The starting design is a 126-residue nanobody directed at the heat shock protein HslJ from Marinimicrobium, and it sits against a patch of strands and the loops beside them.

Target sequence: MRRTMRAFKTLALMALALSAVTACQSFRTAAEQQSGPSLSEFQGSWRVVALSGDELDSSSHAFVEFSEPPRLTGNGGCNRFFGVYQYDESGLRIDSSLGSTRMACAAPVMAQEARMFELLPQAIAVQLTGSDVLVLKDADGTELLRATRQP

Starting design: QVQLQESGGGLVQAGGSLRLSCAASGNTFYIVVMGWYRQAPGKERELVASIYIDGITEYADSVKGRFTISRDNAKNTVYLQMNSLKPEDTAVYYCAAIDLSARILGFKSPSDVQYWGQGTQVTVSS

In silico complex, binder last:
């Protein structure tokens, strides 16, 4: 009886230890898969082609420019905008306090601009396909904005 | 609080040139628009030129082709190169700035300006 109870407890402890080690390895592997481009790879000017998967009209001139941090600038389709960003090991952060010029444009252009300004502060992940396609994603990996590098 | 310090004013003969400088200092981190206003005796302040941090410039019609605004973003400094000066350019020139705390950015009127310099006199003799 004492030998079988000790053997059973030892097996249970080894099984629990193996489960904890497996969980730790899985957690490390997930953390190590988190990667994005370097700052120098995605700095520059990017023409916005889609917002939340909705393609913009080909005549749209909306763009974002990631300059030397913290400078974020661009155009929402009507107004120029100005903001603060940071990019480090924790990902992208765009301050929700975007400023803009005060031009009036057609209602659909103003709606697109407002949507872009709403989506930009939600970005935390940067994905770059080749050197030419930028995708900004939220915490869940959902595409917020897709853009192409401007020449 | 942002402080603006102008320099480069003075007396010059018509047809001459001057270069104004304005340095911003203080605890604001993002000056979006810098520019120059001027005020002649008995007149309203008027916009002369403005430059945004993204490099876009605007000029009053009366100075286009003669004046050039430029900006050093790293130093938060704006410059106004004034060429082919006329007696009508005689005024106190004020540096002006707006930082990112203003959600709507632009120099439509003097009331939109957040920060003013003390002014520098430019006098163009005939």

Numbering is sequential along each chain. Binder residues from all three CDRs converge on target F82: Y30 and V32 in CDR1, Y52, I53 and D54 in CDR2, and L100 and L105 in CDR3. Binder D54 also forms a salt bridge with target R80, while L105 makes a backbone hydrogen bond with target S100. All structures and effects described here come from computational prediction, and none has been measured.

The first design, F29L+I56V, gives a predicted gain. In CDR1, L29 keeps the phenylalanine's contact with target V84 and adds target P70, both natural partners for an aliphatic side chain. In CDR2, V56 lies against target R80 as isoleucine did. Binder Y30 also shifts, leaving target R71, L72 and F82 and hydrogen bonding to target D95. Neither edit can be credited alone, and both enter the working design.

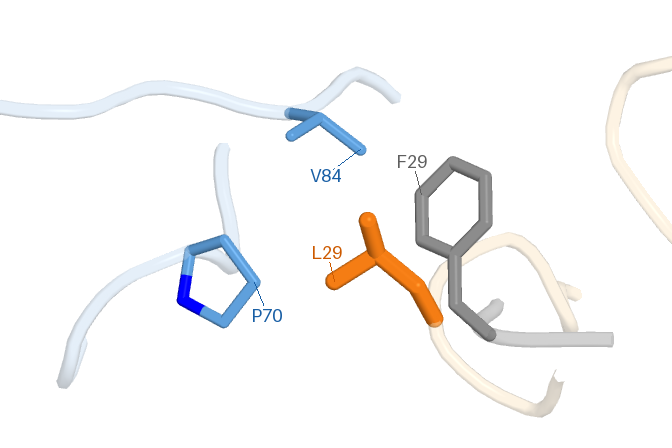
F29L beside target P70 and V84, with the old side chain in gray, the new one in orange and target residues in blue. Dashes in these pictures mark polar contacts in a single prediction; some don't hold up in repeat predictions, and the text doesn't count them.

V32W+V56L is predicted to be severely damaging. The two valines rested on target F82 and R80 respectively, and the variant has no reliable placement on the target. Tryptophan may be too bulky for position 32, although the leucine could contribute.

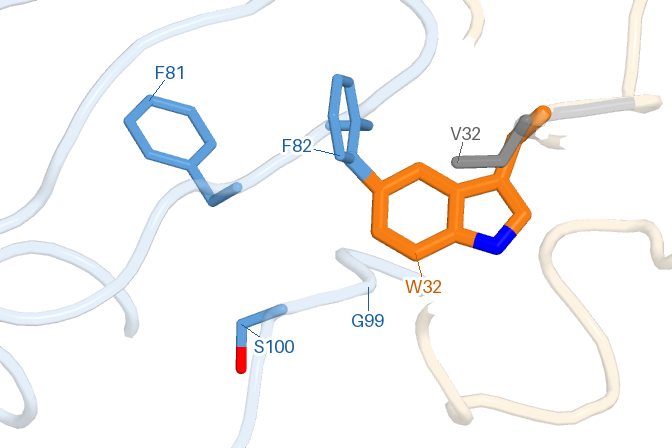
V32W with target F81, F82, G99 and S100.

For D54E, in CDR2, the result is a large predicted loss. The aspartate fitted against target T73 and F82 while pairing with R80. Glutamate preserves the charge, yet the model cannot settle on a binding mode, which suggests that side-chain length matters here.

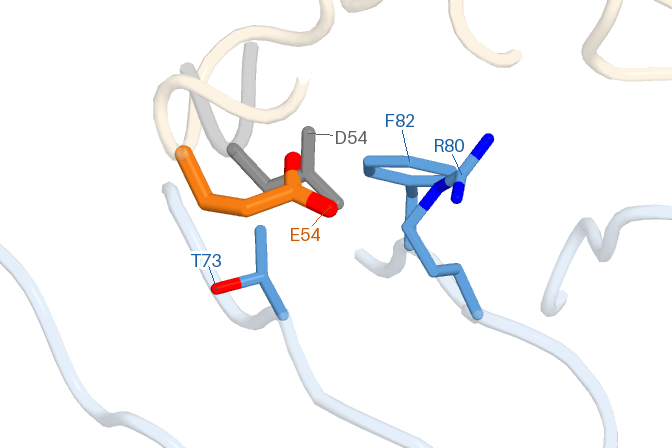
D54E with target T73, R80 and F82.

Y52W, also in CDR2, is predicted to be advantageous. Like the tyrosine, the tryptophan touches target R80 and F82, but its broader ring plausibly offers more surface to both the arginine and the phenylalanine. Binder I53 and I104 pick up contacts with target R71 and R102 respectively, while L29 loses target V84. The working design takes on W52.

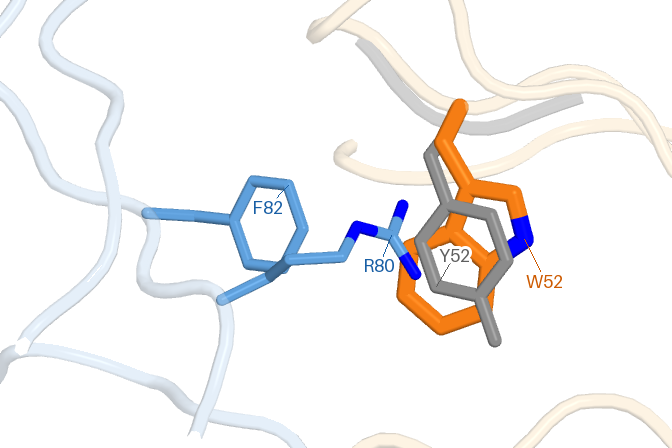
Y52W with target R80 and F82.

Repeated alongside W52, D54E brings a predicted loss. This time the glutamate retains the packing on target T73 and F82 and the salt bridge to R80. The contacts therefore do not explain the loss, though the longer, more flexible side chain may fit less comfortably.

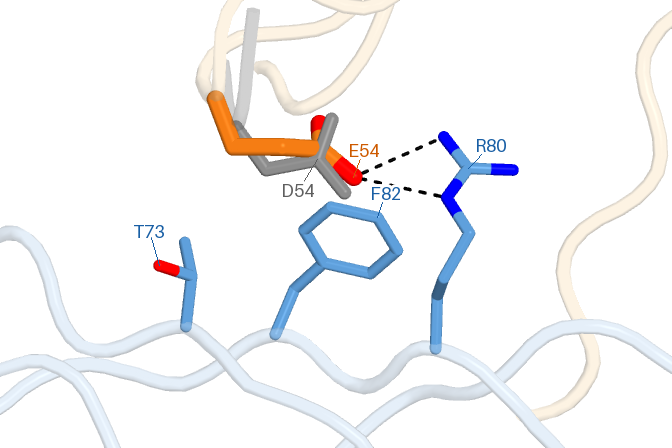
D54E in the W52 background, with target T73, R80 and F82.

D54F is predicted to be highly damaging. It replaces the charged partner of target R80 with a bulky, neutral ring, and no dependable complex emerges. Both the missing salt bridge and crowding near target T73 and F82 are plausible causes.

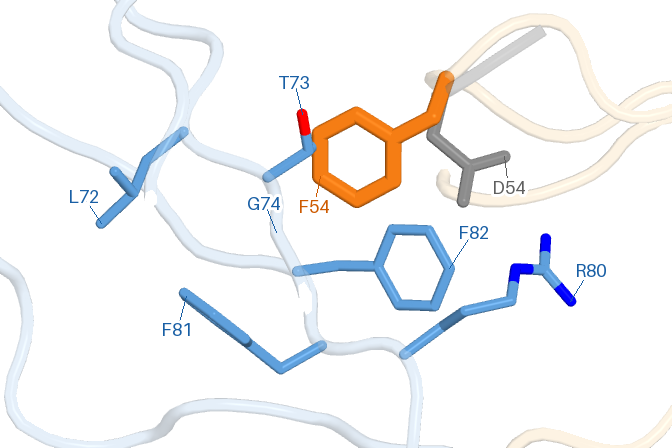
D54F laid onto the earlier design's pose, with target T73, R80, F82 and their neighbours.

A large predicted loss follows W52F+L105R. The smaller ring at 52 keeps target F82 but no longer reaches R80. In CDR3, L105 had packed against target F82, G99 and S100 and bonded to the S100 backbone, whereas the arginine finds no lasting partner. A positive charge seems ill suited to a largely nonpolar site flanked by target arginines, but this design cannot separate the two edits.

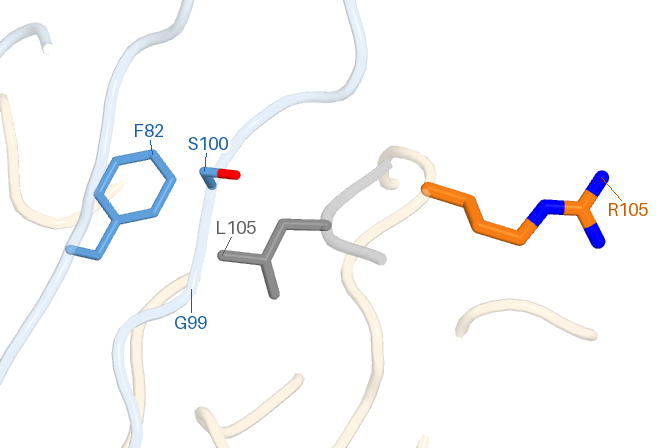
L105R with target F82, G99 and S100.

The CDR2 pair D54Q+V56W is predicted to be very damaging. Both original residues met target R80, and with them replaced the nanobody has no well-defined position. Glutamine cannot form the salt bridge and tryptophan adds considerable bulk beside it, so either may be responsible.

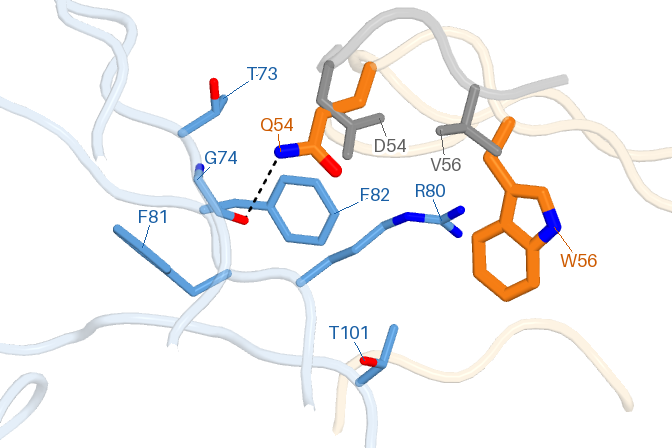
D54Q+V56W with target T73, R80, F82 and T101.

I104W, in CDR3, is predicted to be tolerated, with essentially no change. Tryptophan rests on target R102 just as isoleucine did. The extra ring surface gains no new partner, and the working design keeps I104.

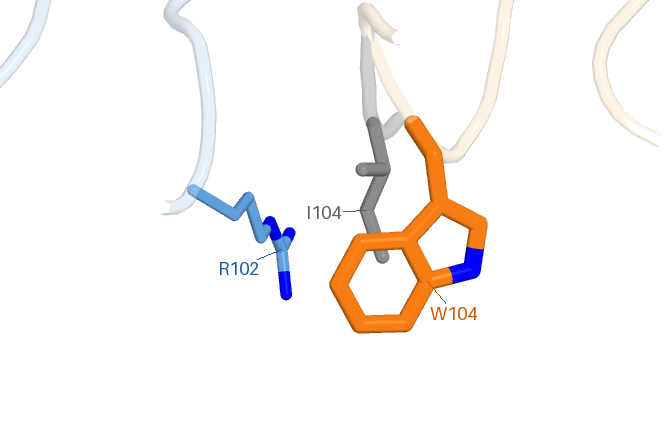
I104W with target R102.

With W52E+L105M comes a large predicted loss, and the binding mode becomes uncertain. Glutamate might in principle pair with target R80, but it removes the aromatic surface that covered both R80 and F82. Methionine keeps position 105 hydrophobic, though it is more flexible than the leucine that lay on target F82. Each edit's share is unknown.

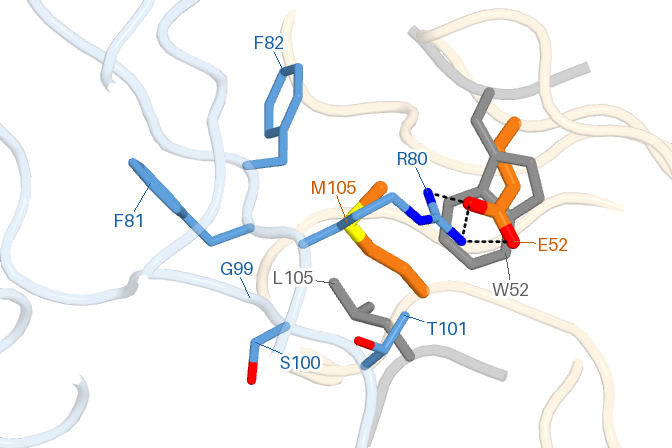
W52E+L105M with target R80, F82, G99 and S100.

L100K, in CDR3, is predicted to be strongly damaging. The leucine packed on target F82 and G83, while the lysine instead hydrogen bonds to target S97, including its backbone. These polar contacts apparently do not repay the loss of hydrophobic cover over F82.

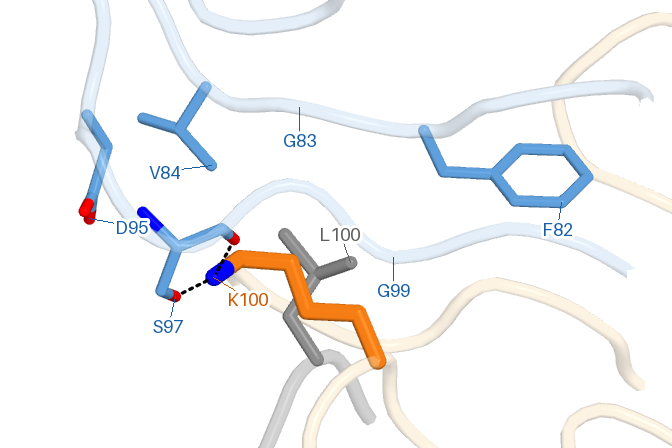
L100K with target F82, G83 and S97.

I98A, at the base of CDR3, yields a predicted gain. Neither isoleucine nor alanine makes a persistent contact with the target, so the effect is probably indirect, perhaps through letting the loop settle differently. Binder D112 gains a salt bridge with target R102, L29 regains target V84, and Y30 packs against target D95, while L105 gives up some contact with target S100. A98 joins the working design.

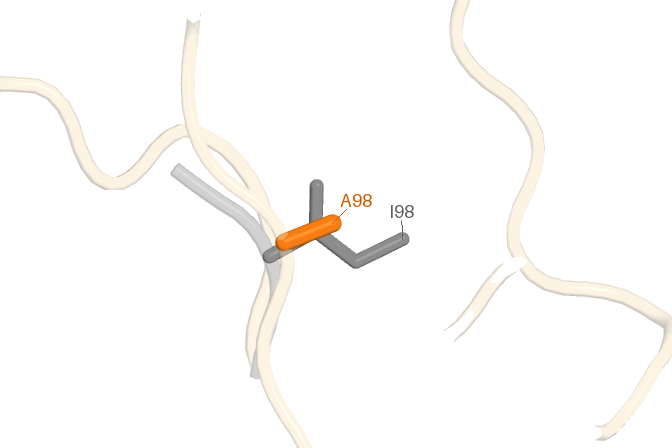
I98A, with no target residue close enough to be drawn.

L29D+L100V produces a large predicted loss. Aspartate at 29 keeps target P70 but loses V84, and puts a charge beside nonpolar groups. The shorter valine at 100 still touches target F82, but exchanges G83 and S97 for L98. Binder R103 also loses its hydrogen bond to the target S96 backbone. Either edit could account for the result.

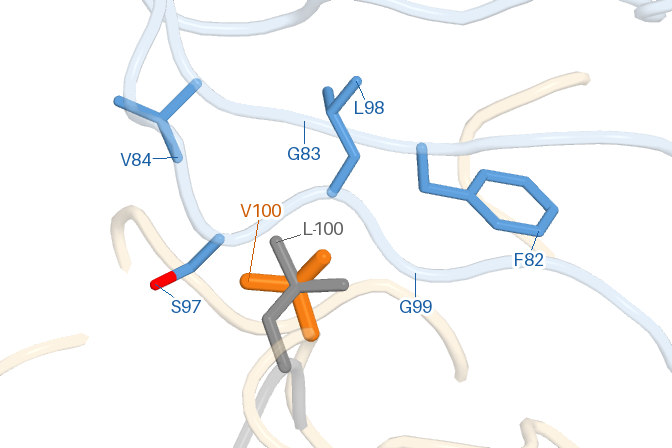
L100V with target F82, G83, S97 and L98.

L29I+I104L is predicted to be tolerated, leaving the outcome about level. I29 touches target P70 but not V84, and L104 takes over the contact with target R102. Since losing V84 costs little here, that loss alone is unlikely to explain the previous design's decline. Neither edit is carried forward.

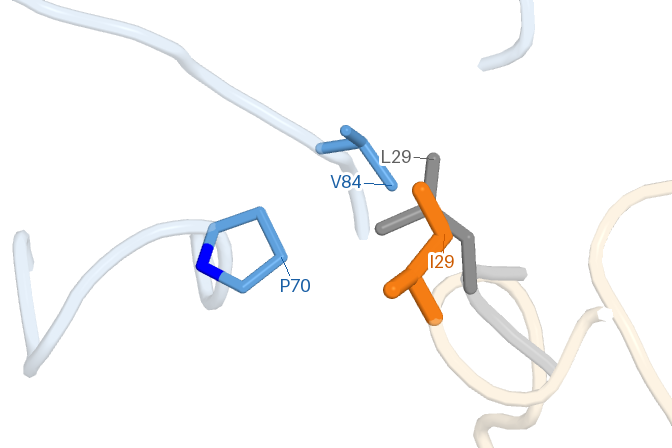
L29I with target P70 and V84.

For W52F+R103P the predicted loss is large. F52 again falls short of target R80. In CDR3, R103 had hydrogen bonded to the backbone at target S96 and S100, and proline, which has no hydrogen to donate, keeps neither bond. The salt bridge from binder D112 to target R102 disappears as well. The cost of proline itself remains unresolved.

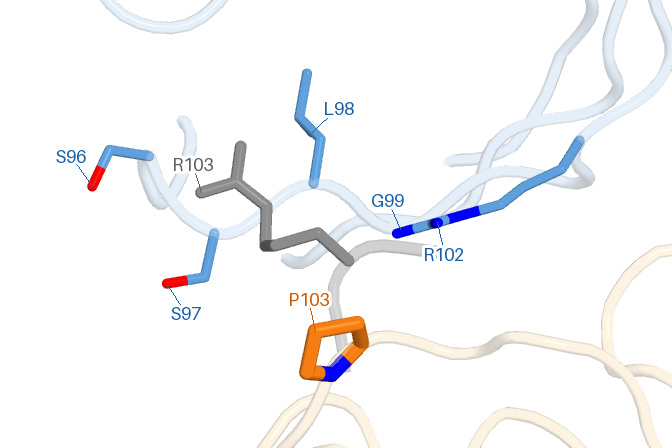
R103P with target S96, G99 and R102.

On its own, W52F is predicted to be severely damaging. The ring keeps target F82 and loses R80, and further away binder R103 and D112 lose their bonds to target S96 and R102. Tyrosine and tryptophan both reach R80, which suggests that aromatic character is insufficient without that reach. This edit could by itself explain the losses in both pairs that contained it.

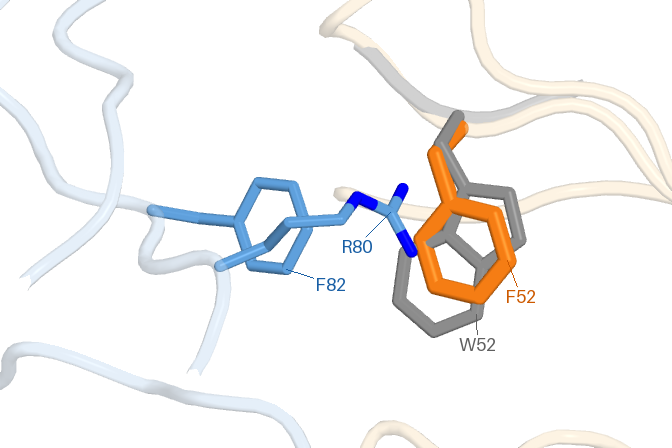
W52F with target R80 and F82.

The best design overall carries F29L+Y52W+I56V+I98A. It represents a large predicted gain over the start, and its interface is modelled with confidence.

Final design: QVQLQESGGGLVQAGGSLRLSCAASGNTLYIVVMGWYRQAPGKERELVASIWIDGVTEYADSVKGRFTISRDNAKNTVYLQMNSLKPEDTAVYYCAAADLSARILGFKSPSDVQYWGQGTQVTVSS

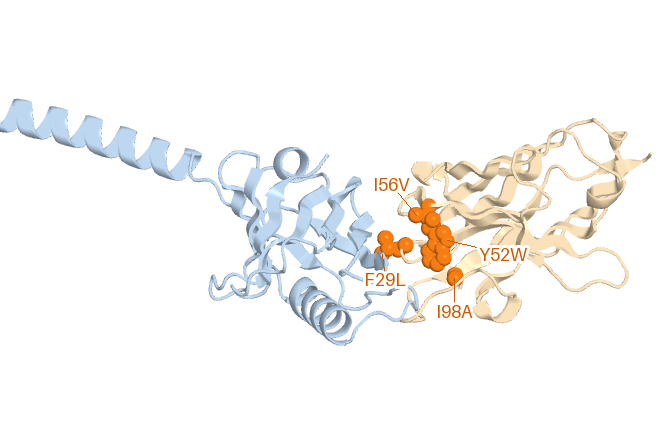
The whole final complex, with the target in pale blue, the binder in pale orange and the side chains that differ from the start as orange spheres.

The predictions favor a binder that surrounds target F82 with hydrophobic side chains while engaging target R80. The clearest preferences are tryptophan at binder position 52, spanning both residues, aspartate at 54, forming a short salt bridge to R80, and leucine at 100, covering F82 and G83. Valines at 32 and 56 and leucine at 105 complete this core, although they were changed only in pairs. Along the target's S96 to R102 loop, the favored arrangement has hydrogen bonds from binder R103 and L105 to the backbone and a salt bridge from D112 to target R102, with a small alanine at binder position 98 behind them.

The edges appear more permissive, accepting leucine or isoleucine at binder position 29 and several hydrophobic residues at 104. The edits to avoid are phenylalanine at 52, a longer or bulkier residue at 54, and lysine at 100. Added bulk at 32 or 56, charge at 29, 52 or 105, and proline at 103 also warrant caution, though each appears only in a damaging pair.